# Nanobody design against a Parcubacteria cytotoxin

The target is a cytotoxin from the Parcubacteria group, possibly a single domain of it: MHLVVRTDDFKRALTRLPSRIRELCDRQLAILESDWRDPRLHTKKLRLRDEIYSFRITSSYRAQFYFSVENRIIVFDVDHRKDAYRKRRR

The starting nanobody, numbered sequentially like the target, is: QVQLQESGGGLVQAGGSLRLSCAASGNILSRNTVGWYRQAPGKEREFVASILGERLTDYADSVKGRFTISRDNAKNTVYLQMNSLKPEDTAVYYCAVLLISPGPDGTLTQYWGQGTQVTVSS

The two are predicted to dock like this:
């Protein structure tokens, strides 16, 4: 079980998403807090970044996180999964 | 075995500045999450700041805007720059690093330093 922390960048990214996606994000974050390996999350380690992971919000949106000490998970981004150039803007 | 060494603590007047350093044996700080925590007597240990990579930083609300965490990979050292210090910042400050074992269960192992005292006088 982990304490999920939302960064200011993550909170800003959420405001740009439809309200339904924001509601589903809250549900997925609760699952992440309970068990980051839960199959409903489809968690993946990103090959281009050390120790950065992503998980599913919906079929179209994913969020990114990393682990910190004292059982913290730091969620720092959420974006549309089909954007091939999404990482360059950050 | 991982060994962490904090330094840079001391006594400083309110409004002053200190820079804490966290050094490690080996090259573990550059690719792993490193955090600073603090504990005042009779209080629970609290999160101060963390860093992963070059720019993935997080801060407690109580220090945001005053403290900056940074990394110098050439020196295998993580810093906490503390500005505009207040008496309520008085605590033992601990550096910690998180290592992720790639085993079947993805074991997470935390290593902690011994701490450095920061005392802010009014």
């Amino acid at each position: 079980m982990h304490l999920v922390v939302r960064t200011d960048d993550f909170k800003r990214a959420l405001t740009r998403l439809p309200s339904r996606i924001r509601e589903l994000c809250d549900r997925q974050l609760a699952i992440l807090e309970s068990d980051w390996r839960d199959p409903r999350l489809h968690t993946k380690k990103l090959r281009l970044r050390d120790e950065i992971y992503s998980f599913r919000i919906t079929s179209s949106y994913r969020a990114q996180f990393y682990f910190s000490v004292e059982n913290r998970i730091i969620v720092f981004d959420v974006d549309h999964r089909k954007d091939a150039y999404r990482k360059r803007r950050r | 075995q991982v060994q962490l060494q904090e330094s840079g603590g001391g006594l400083v007047q309110a409004g002053g500045s200190l820079r804490l350093s966290c050094a490690a044996s080996g090259n573990i700080l550059s690719r792993n999450t490193v955090g600073w925590y603090r504990q005042a007597p009779g209080k629970e240990r609290e999160f101060v700041a963390s860093i992963l990579g070059e720019r993935l930083t997080d801060y407690a609300d109580s220090v945001k805007g005053r403290f900056t965490i940074s990394r110098d990979n050439a020196k295998n050292t993580v810093y906490l720059q503390m500005n505009s210090l207040k008496p309520e910042d008085t605590a033992v400050y601990y550096c910690a690093v998180l290592l992720i074992s790639p085993g079947p269960d993805g074991t997470l192992t935390q290593y902690w330093g011994q701490g450095t005292q920061v005392t802010v006088s009014s």

No binding measurements enter this document; every structure and every effect is a prediction.

## Design 1: position 52

Does arginine in place of the binder's Leu52 weaken binding? Yes, it is predicted to. Leu52, in the CDR2 loop, rests against the target's Tyr66. With arginine there, the model cannot place the binder reliably, so there are no new contacts to read. A long, charged side chain may be a poor substitute for a compact hydrophobic one beside this ring. The starting nanobody remains the current lead.

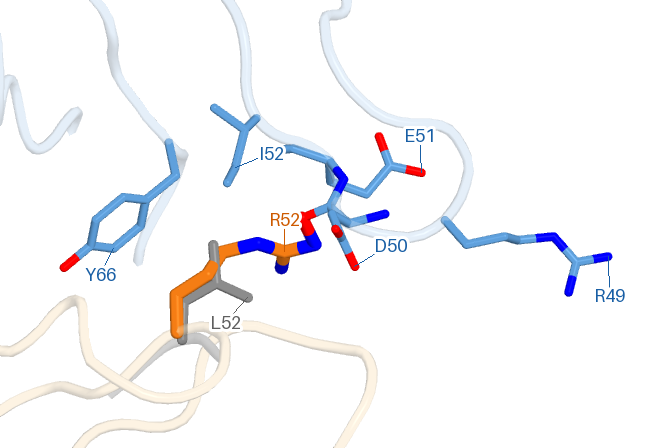
Arginine in place of the binder's Leu52, with the old side chain gray, the new one orange, and target residues including Asp50, Glu51 and Tyr66 blue. The close-ups each come from a single predicted structure, whose polar contacts are dashed; the text follows the consensus of the predictions, so the two can differ.

## Design 2: position 56

Is the binder weaker or stronger with glutamate in place of Leu56? Much weaker, by prediction. This CDR2 leucine lies against the target's Ile52, Tyr66 and Phe76, and its backbone forms a hydrogen bond with Tyr66. The glutamate variant has no trustworthy docked arrangement. Burying a carboxylate on such a hydrophobic patch would cost its surrounding water, a likely reason for the drop. The swap is discarded.

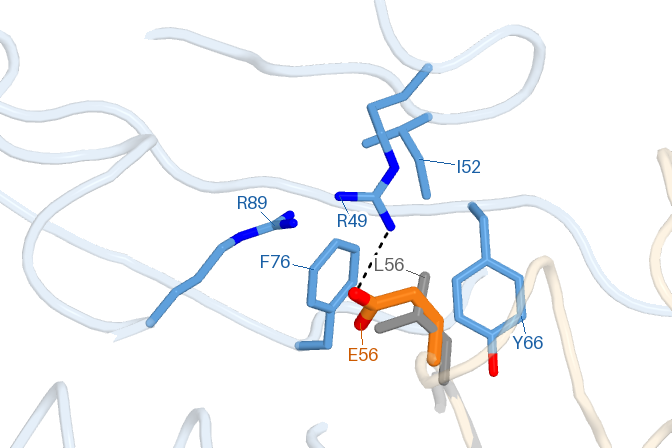
Glutamate in place of the binder's Leu56, with target residues including Ile52, Tyr66 and Phe76.

## Design 3: position 98

Could asparagine in place of the binder's Leu98 weaken the interaction? Yes, the prediction is that it does. Leu98, in CDR3, covers the target's Phe67 and Ser68. With asparagine, where the binder sits becomes uncertain. The two side chains are close in size, but a polar amide probably cannot replace leucine's hydrocarbon surface against a phenyl ring. Leu98 stays.

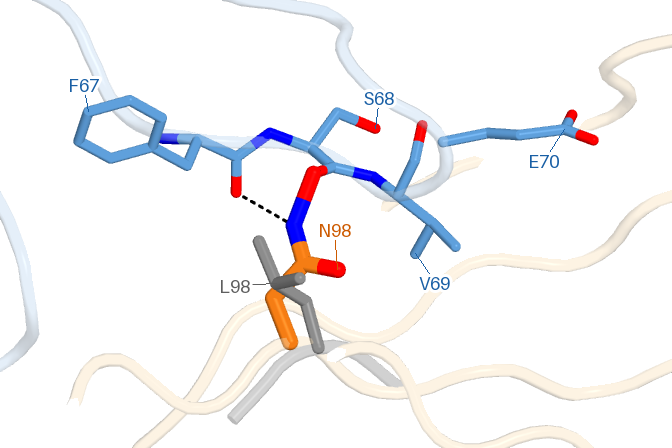
Asparagine in place of the binder's Leu98, with the target's Phe67, Ser68, Val69 and Glu70.

## Design 4: positions 50 and 110

Would aspartate in place of Ser50, together with leucine in place of Gln110, tighten or loosen the binder's grip? Loosen it, according to the model. Ser50 in CDR2 only grazes the target's Tyr66 and Ser68, while Gln110 in CDR3 lies on the target's Val69 and hydrogen-bonds to the backbone of Glu70.

The variant docks differently. Its Asp50 meets the target's Arg47 and Leu48, bonding to the latter's backbone, and its Leu110 just brushes Leu48. Either swap could have upset the original arrangement, and neither is kept.

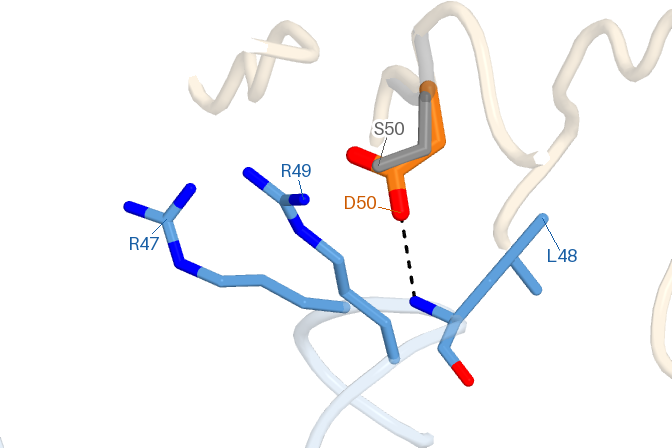
Aspartate in place of the binder's Ser50, with the old binder laid onto the new pose and the target's Arg47, Leu48 and Arg49.

## Design 5: position 108

Does the binder with methionine in place of Leu108 hold the target less or more avidly than the current lead? More avidly, the model predicts. Leu108 in CDR3 sits against the target's Phe67, whereas methionine makes only glancing contact with the target's Ser68 and Asn71.

The binder adjusts around it: Ile100 leaves the target's Glu51 and Phe67, Pro102 takes over on Phe67, Leu52 reaches Glu51, and Ser101 gains a hydrogen bond to Glu51. Methionine's own contacts do not explain the gain, though its flexibility may let the loop settle better. This design becomes the current lead.

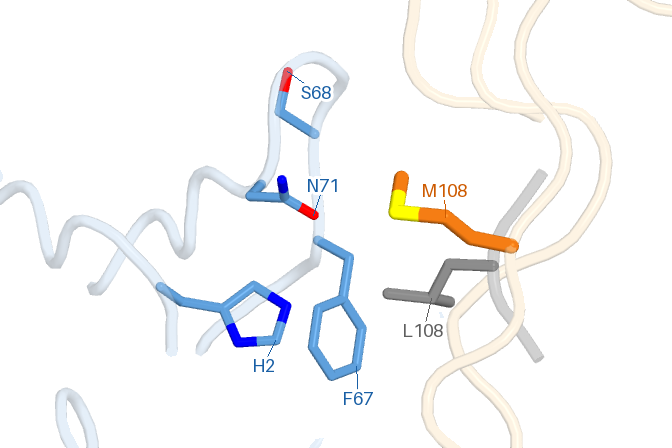
Methionine in place of the binder's Leu108, with target residues including Phe67, Ser68 and Asn71.

## Design 6: position 56

In which direction does valine in place of the binder's Leu56 shift affinity? Downward, by prediction. Valine still touches the target's Tyr66 and Phe76, but it misses the target's Ile52 and loses the backbone hydrogen bond to Tyr66. The binder's Ser101 and Pro102 also give up their new contacts. Being hydrophobic seems insufficient here, since a side chain one carbon shorter spans less of the patch. Leucine is retained.

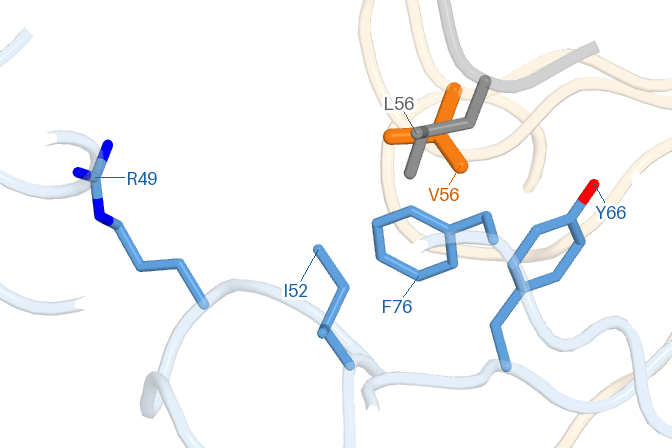
Valine in place of the binder's Leu56, with target residues including Ile52, Tyr66 and Phe76.

## Design 7: position 104

Does glutamate in place of the binder's Pro104 weaken binding? No, predicted binding looks unaffected. This CDR3 proline has a backbone hydrogen bond to the target's Arg37, while glutamate makes no lasting contact, even though its charge would complement an arginine. Elsewhere, the binder's Ile100 and Met108 reach the target's Phe67, and its Ser50 loses a hydrogen bond to Tyr66. The loop tip appears to contribute little, and the current lead stands.

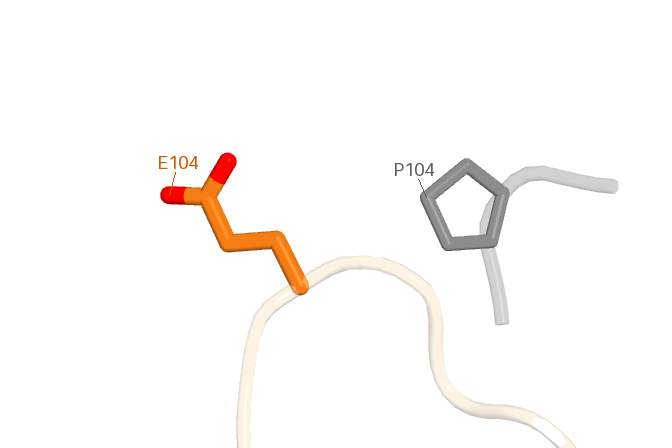
Glutamate in place of the binder's Pro104, with the old binder laid onto the new pose and no target residue near enough to draw.

## Design 8: positions 58 and 106

Is the binder weaker or stronger with histidine in place of Asp58 and threonine in place of Gly106? Stronger, the model says. Asp58 in CDR2 touches the target's Thr7 and Ile74, and histidine extends that contact to Val5. Gly106 in CDR3 hardly reaches the target's Arg37, whereas threonine rests on the target's Trp36.

The binder's Ile100 and Met108 also settle on the target's Phe67, although Ser101 loses its bond to Glu51. Both swaps plausibly help by covering more nonpolar surface, but their shares cannot be separated. Both join Met108 in the current lead.

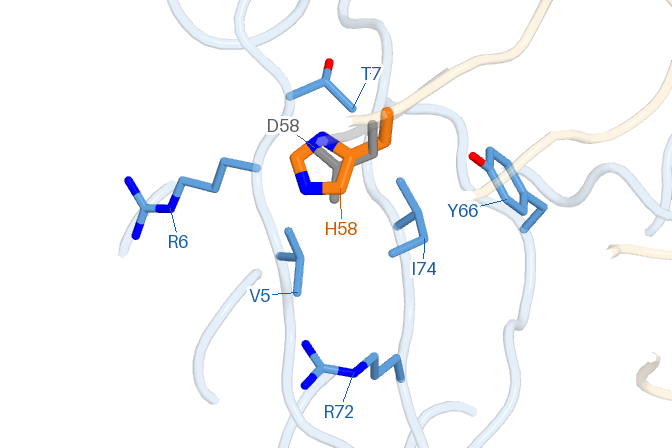
Histidine in place of the binder's Asp58, with target residues including Val5, Thr7 and Ile74.

## Design 9: position 56

Could glycine in place of the binder's Leu56 weaken the interaction? Yes, and the predicted loss is large. Glycine makes a backbone hydrogen bond to the target's Tyr66, but leucine's packing against the target's Ile52, Tyr66 and Phe76 is gone. That suggests the value of this position lies mainly in its side chain. Glycine may also make the loop floppier. The swap is dropped.

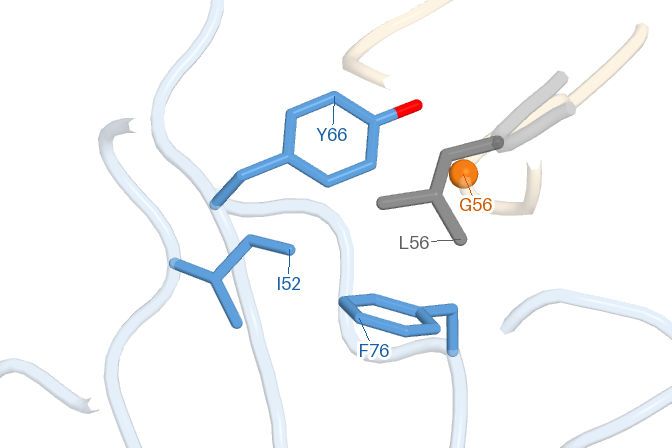
Glycine in place of the binder's Leu56, with the target's Ile52, Tyr66 and Phe76.

## Design 10: position 96

Would valine in place of the binder's Ala96 tighten or loosen the grip? Neither, as modelled. Both residues, at the base of CDR3, touch the target's Val69. With valine, the binder's Thr33 and Phe47 also reach Val69, but its Tyr37 loses a hydrogen bond to that residue's backbone and its Arg45 loses a salt bridge to the target's Glu70. Gains and losses seem to cancel, so alanine stays.

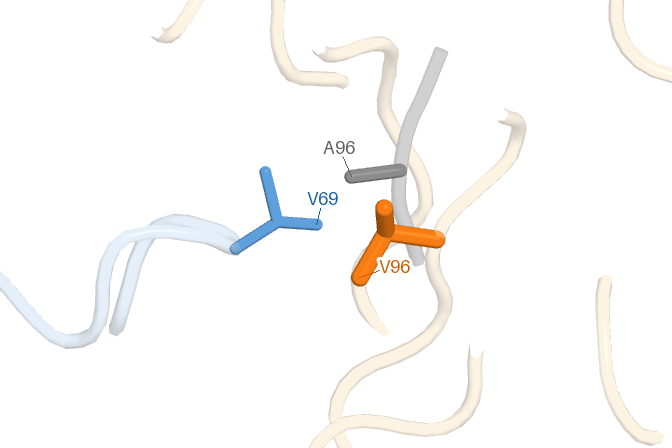
Valine in place of the binder's Ala96, with the target's Val69.

## Design 11: position 52

Does the binder with isoleucine in place of Leu52 bind less or more avidly than the current lead? About equally, by prediction. Isoleucine keeps the contact with the target's Tyr66 and adds one with Glu51. The binder's Tyr37 gains a hydrogen bond to the target's Ser68, but Thr33 and Tyr37 lose their bonds to the target's backbone at Phe67 and Val69. The binder's Asp61 and Lys64 also come near like charges, the target's Asp8 and Arg12. With no net benefit, the swap is left out.

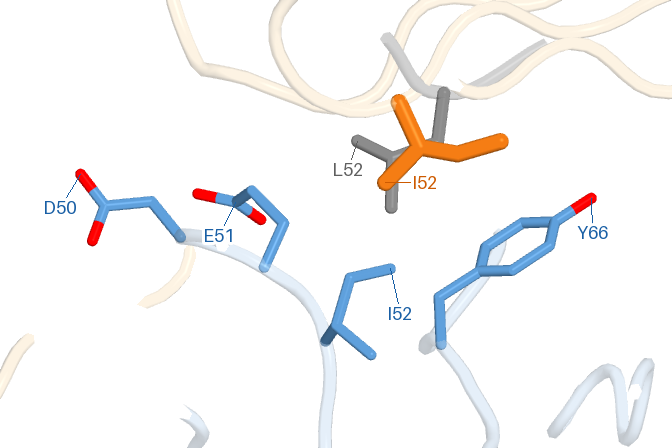
Isoleucine in place of the binder's Leu52, with the target's Asp50, Glu51, Ile52 and Tyr66.

## Design 12: positions 33 and 50

Which way do isoleucine in place of Thr33 and glycine in place of Ser50 move the binder's affinity? Sharply downward, the model predicts. Thr33 in CDR1 lies on the target's Tyr66 and Ser68 and hydrogen-bonds to the backbone of Phe67. Isoleucine, which has no hydroxyl, touches the target's Glu51 and Tyr66 without that bond. Glycine gives up Ser50's hydrogen bond to Tyr66 and scarcely meets it. Losing both hydroxyls is a plausible cause, though neither swap can be blamed alone. Both are discarded.

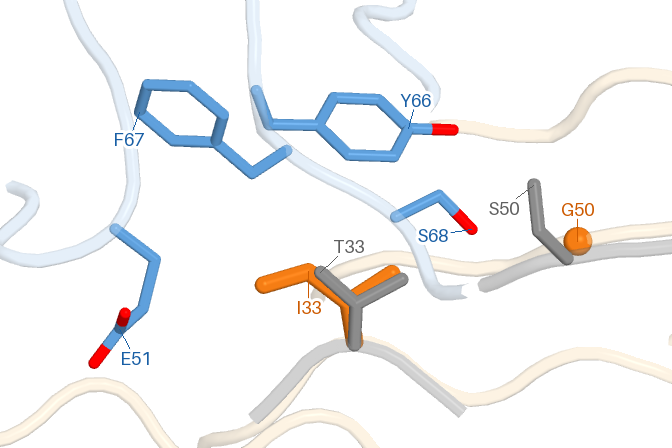
Isoleucine in place of the binder's Thr33 and glycine in place of its Ser50, with the target's Glu51, Tyr66, Phe67 and Ser68.

## Design 13: positions 33 and 98

Does putting isoleucine in place of both Thr33 and Leu98 weaken the binder's hold? Yes, greatly, by prediction. In the current lead, these residues together cover the target's strand from Tyr66 to Val69, with Thr33 bonded to its backbone. The variant yields no dependable model of the complex. Ile33 is common to this design and the previous one, which casts suspicion on it, but it is never tested alone, and isoleucine's different branching at 98 may also matter. Neither swap is kept.

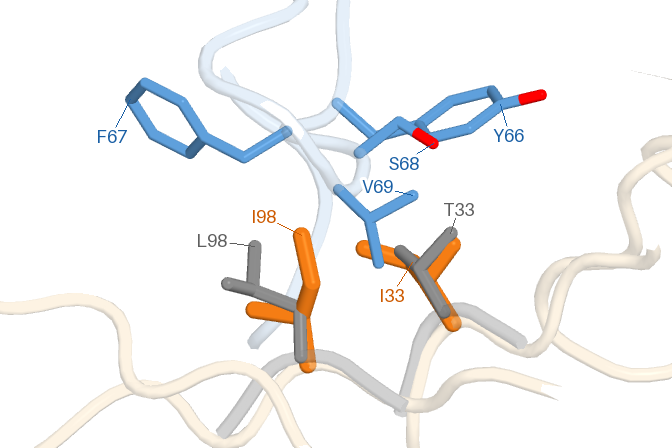
Isoleucine in place of the binder's Thr33 and Leu98, with the target's Tyr66, Phe67, Ser68 and Val69.

## Design 14: position 50

Is the binder weaker or stronger with threonine in place of Ser50? Stronger, as computed. Serine offers a hydrogen bond to the target's Tyr66. Threonine bonds to the target's Ser68 instead and nestles against Tyr66 and Ile74. Elsewhere, the binder's Leu52 reaches the target's Asp50, and its Gln110 gains a hydrogen bond to Glu70. The added methyl group probably fills a small gap while the hydroxyl still finds a partner. Thr50 joins the current lead.

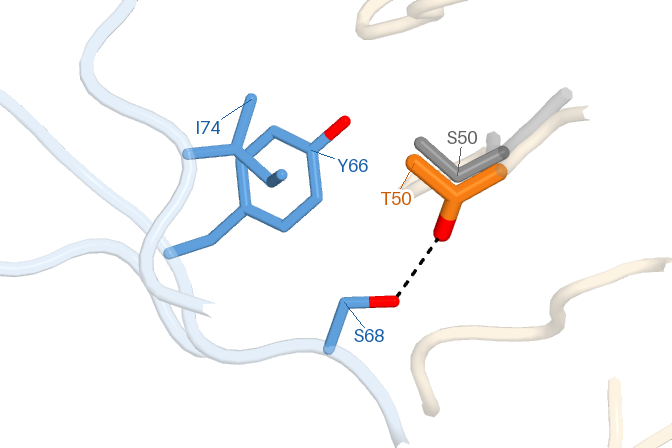
Threonine in place of the binder's Ser50, with the target's Tyr66, Ser68 and Ile74.

## Design 15: position 56

Could phenylalanine in place of the binder's Leu56 weaken the interaction? Yes, it is expected to. The ring keeps leucine's contacts with the target's Ile52, Tyr66 and Phe76, preserves the backbone hydrogen bond, and even reaches the target's Arg49. The binder's Leu52 does lose touch with the target's Asp50, but the contacts hardly explain the decline. Taken with glutamate, valine and glycine, the result suggests a patch that suits leucine's size and shape as well as its hydrophobicity. Leu56 remains.

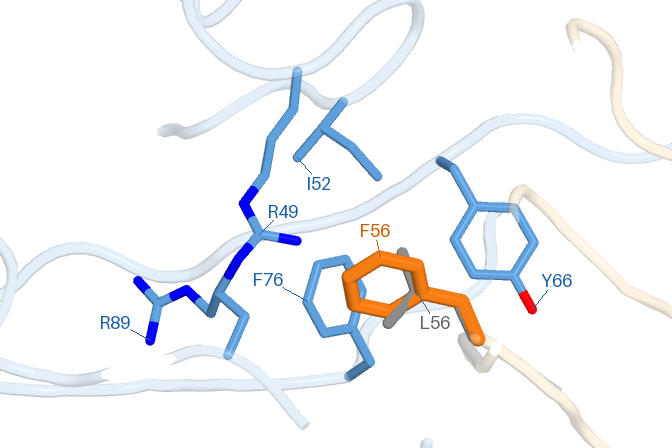
Phenylalanine in place of the binder's Leu56, with target residues including Arg49, Ile52, Tyr66 and Phe76.

## Design 16: position 58

Would asparagine in place of the binder's His58 tighten or loosen the grip? Loosen it, the model indicates. Asparagine still meets the target's Thr7 and Ile74 but falls short of Val5, as aspartate does. The binder's framework residue Tyr37 also loses hydrogen bonds to the target's Arg72 and the backbone of Val69. Since asparagine is uncharged, histidine's reach and flat ring appear to offer something beyond the absence of a negative charge. Histidine is retained.

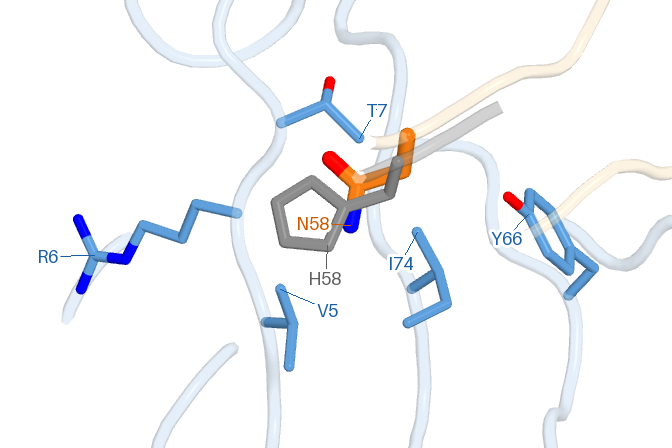
Asparagine in place of the binder's His58, with target residues including Val5, Thr7 and Ile74.

## Design 17: positions 98 and 106

With phenylalanine in place of Leu98 and leucine in place of Thr106, does the binder hold less or more avidly than the current lead? Far less avidly, by prediction. Phe98 keeps the target's Phe67 and Ser68 and adds Val69, while Leu106 rests on the target's Trp36 just as threonine does.

The losses lie elsewhere, including hydrogen bonds from the binder's Tyr37 to the target's Arg72 and from its Gln110 to Glu70. The extra bulk may nudge the binder out of position, but the contacts do not show which swap is responsible. Both are dropped.

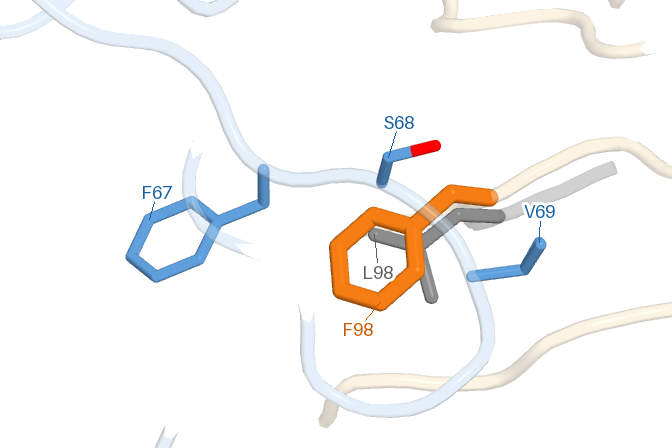
Phenylalanine in place of the binder's Leu98, with the target's Phe67, Ser68 and Val69.

## Design 18: position 52

With Thr50 now present, in which direction does isoleucine in place of the binder's Leu52 shift affinity? Downward, according to the model. Isoleucine keeps the target's Tyr66 but loses the target's Asp50. The binder's Thr33 comes away from Tyr66 and Phe67 and loses its bond to the target's backbone, which new hydrogen bonds from the binder's Tyr37 and His58 apparently fail to offset.

The same swap is neutral in design 11, where the binder has Ser50. Perhaps threonine leaves less room for a neighbor that branches close to the backbone. Leucine stays.

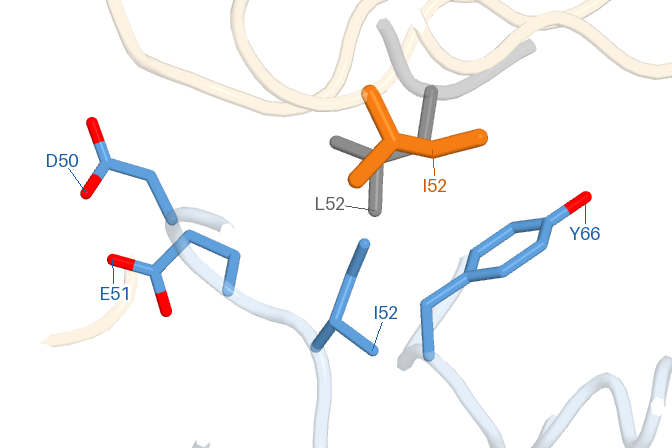
Isoleucine in place of the binder's Leu52, with the target's Asp50, Glu51, Ile52 and Tyr66.

## Design 19: position 105

Does proline in place of the binder's Asp105 weaken binding? No, binding is predicted to stay about the same. This CDR3 aspartate only skims the target's Arg37, and proline has no persistent contact. The binder's Leu52 slips off the target's Asp50 at no evident cost. Like position 104, this one seems peripheral, and the current lead is unchanged.

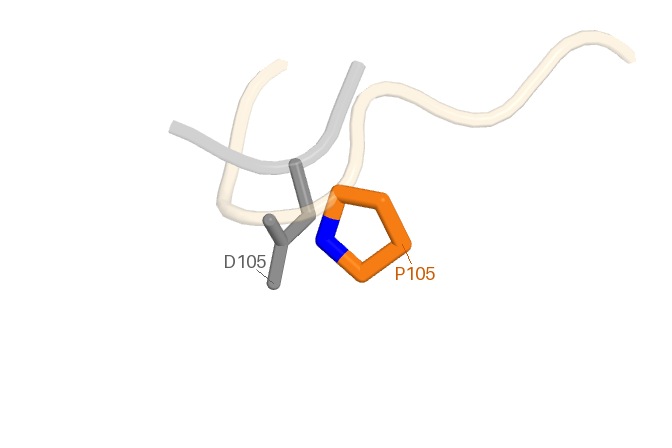
Proline in place of the binder's Asp105, with no target residue near enough to draw.

## The best design and what the target wants

Design 14 is the best overall, carrying Thr50, His58, Thr106 and Met108. It is predicted to bind far better than the starting nanobody, and its interface is modelled with confidence.

Its sequence is: QVQLQESGGGLVQAGGSLRLSCAASGNILSRNTVGWYRQAPGKEREFVATILGERLTHYADSVKGRFTISRDNAKNTVYLQMNSLKPEDTAVYYCAVLLISPGPDTTMTQYWGQGTQVTVSS

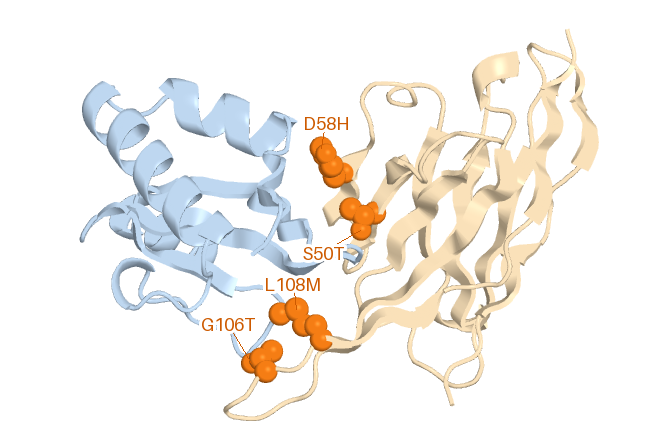
The final complex, with the target pale blue, the binder pale orange, and side chains that differ from the start as orange spheres.

The predictions favor a binder that fits closely along the target's strand from Tyr66 to Val69 and covers the nonpolar surfaces beside it. On the binder, they favor leucine at 56 against the target's Ile52, Tyr66 and Phe76, leucine at 52 against Tyr66, and leucine at 98 against Phe67. Histidine at 58 spans the target's Val5, Thr7 and Ile74. Methionine at 108 ends up against the target's Trp36 and Phe67, and threonine at 106 against Trp36, although Thr106 is never tested alone.

Along the strand, the predictions favor small side chains that both pack and hydrogen-bond: threonine at the binder's position 50 and, less certainly, at 33. The binder's Tyr37 and Gln110 add hydrogen bonds around the target's Val69, Glu70 and Arg72, though neither has a test of its own. Binder positions 96, 104 and 105 tolerate the swaps tried without gaining from them.

The predictions argue against charged or polar replacements for the binder's three key leucines, against shrinking or enlarging Leu56, and against swaps that cost Thr33 its bond to the target's backbone. Extra bulk is no guarantee of stronger predicted binding, and even a conservative swap needs checking again once a neighbor changes.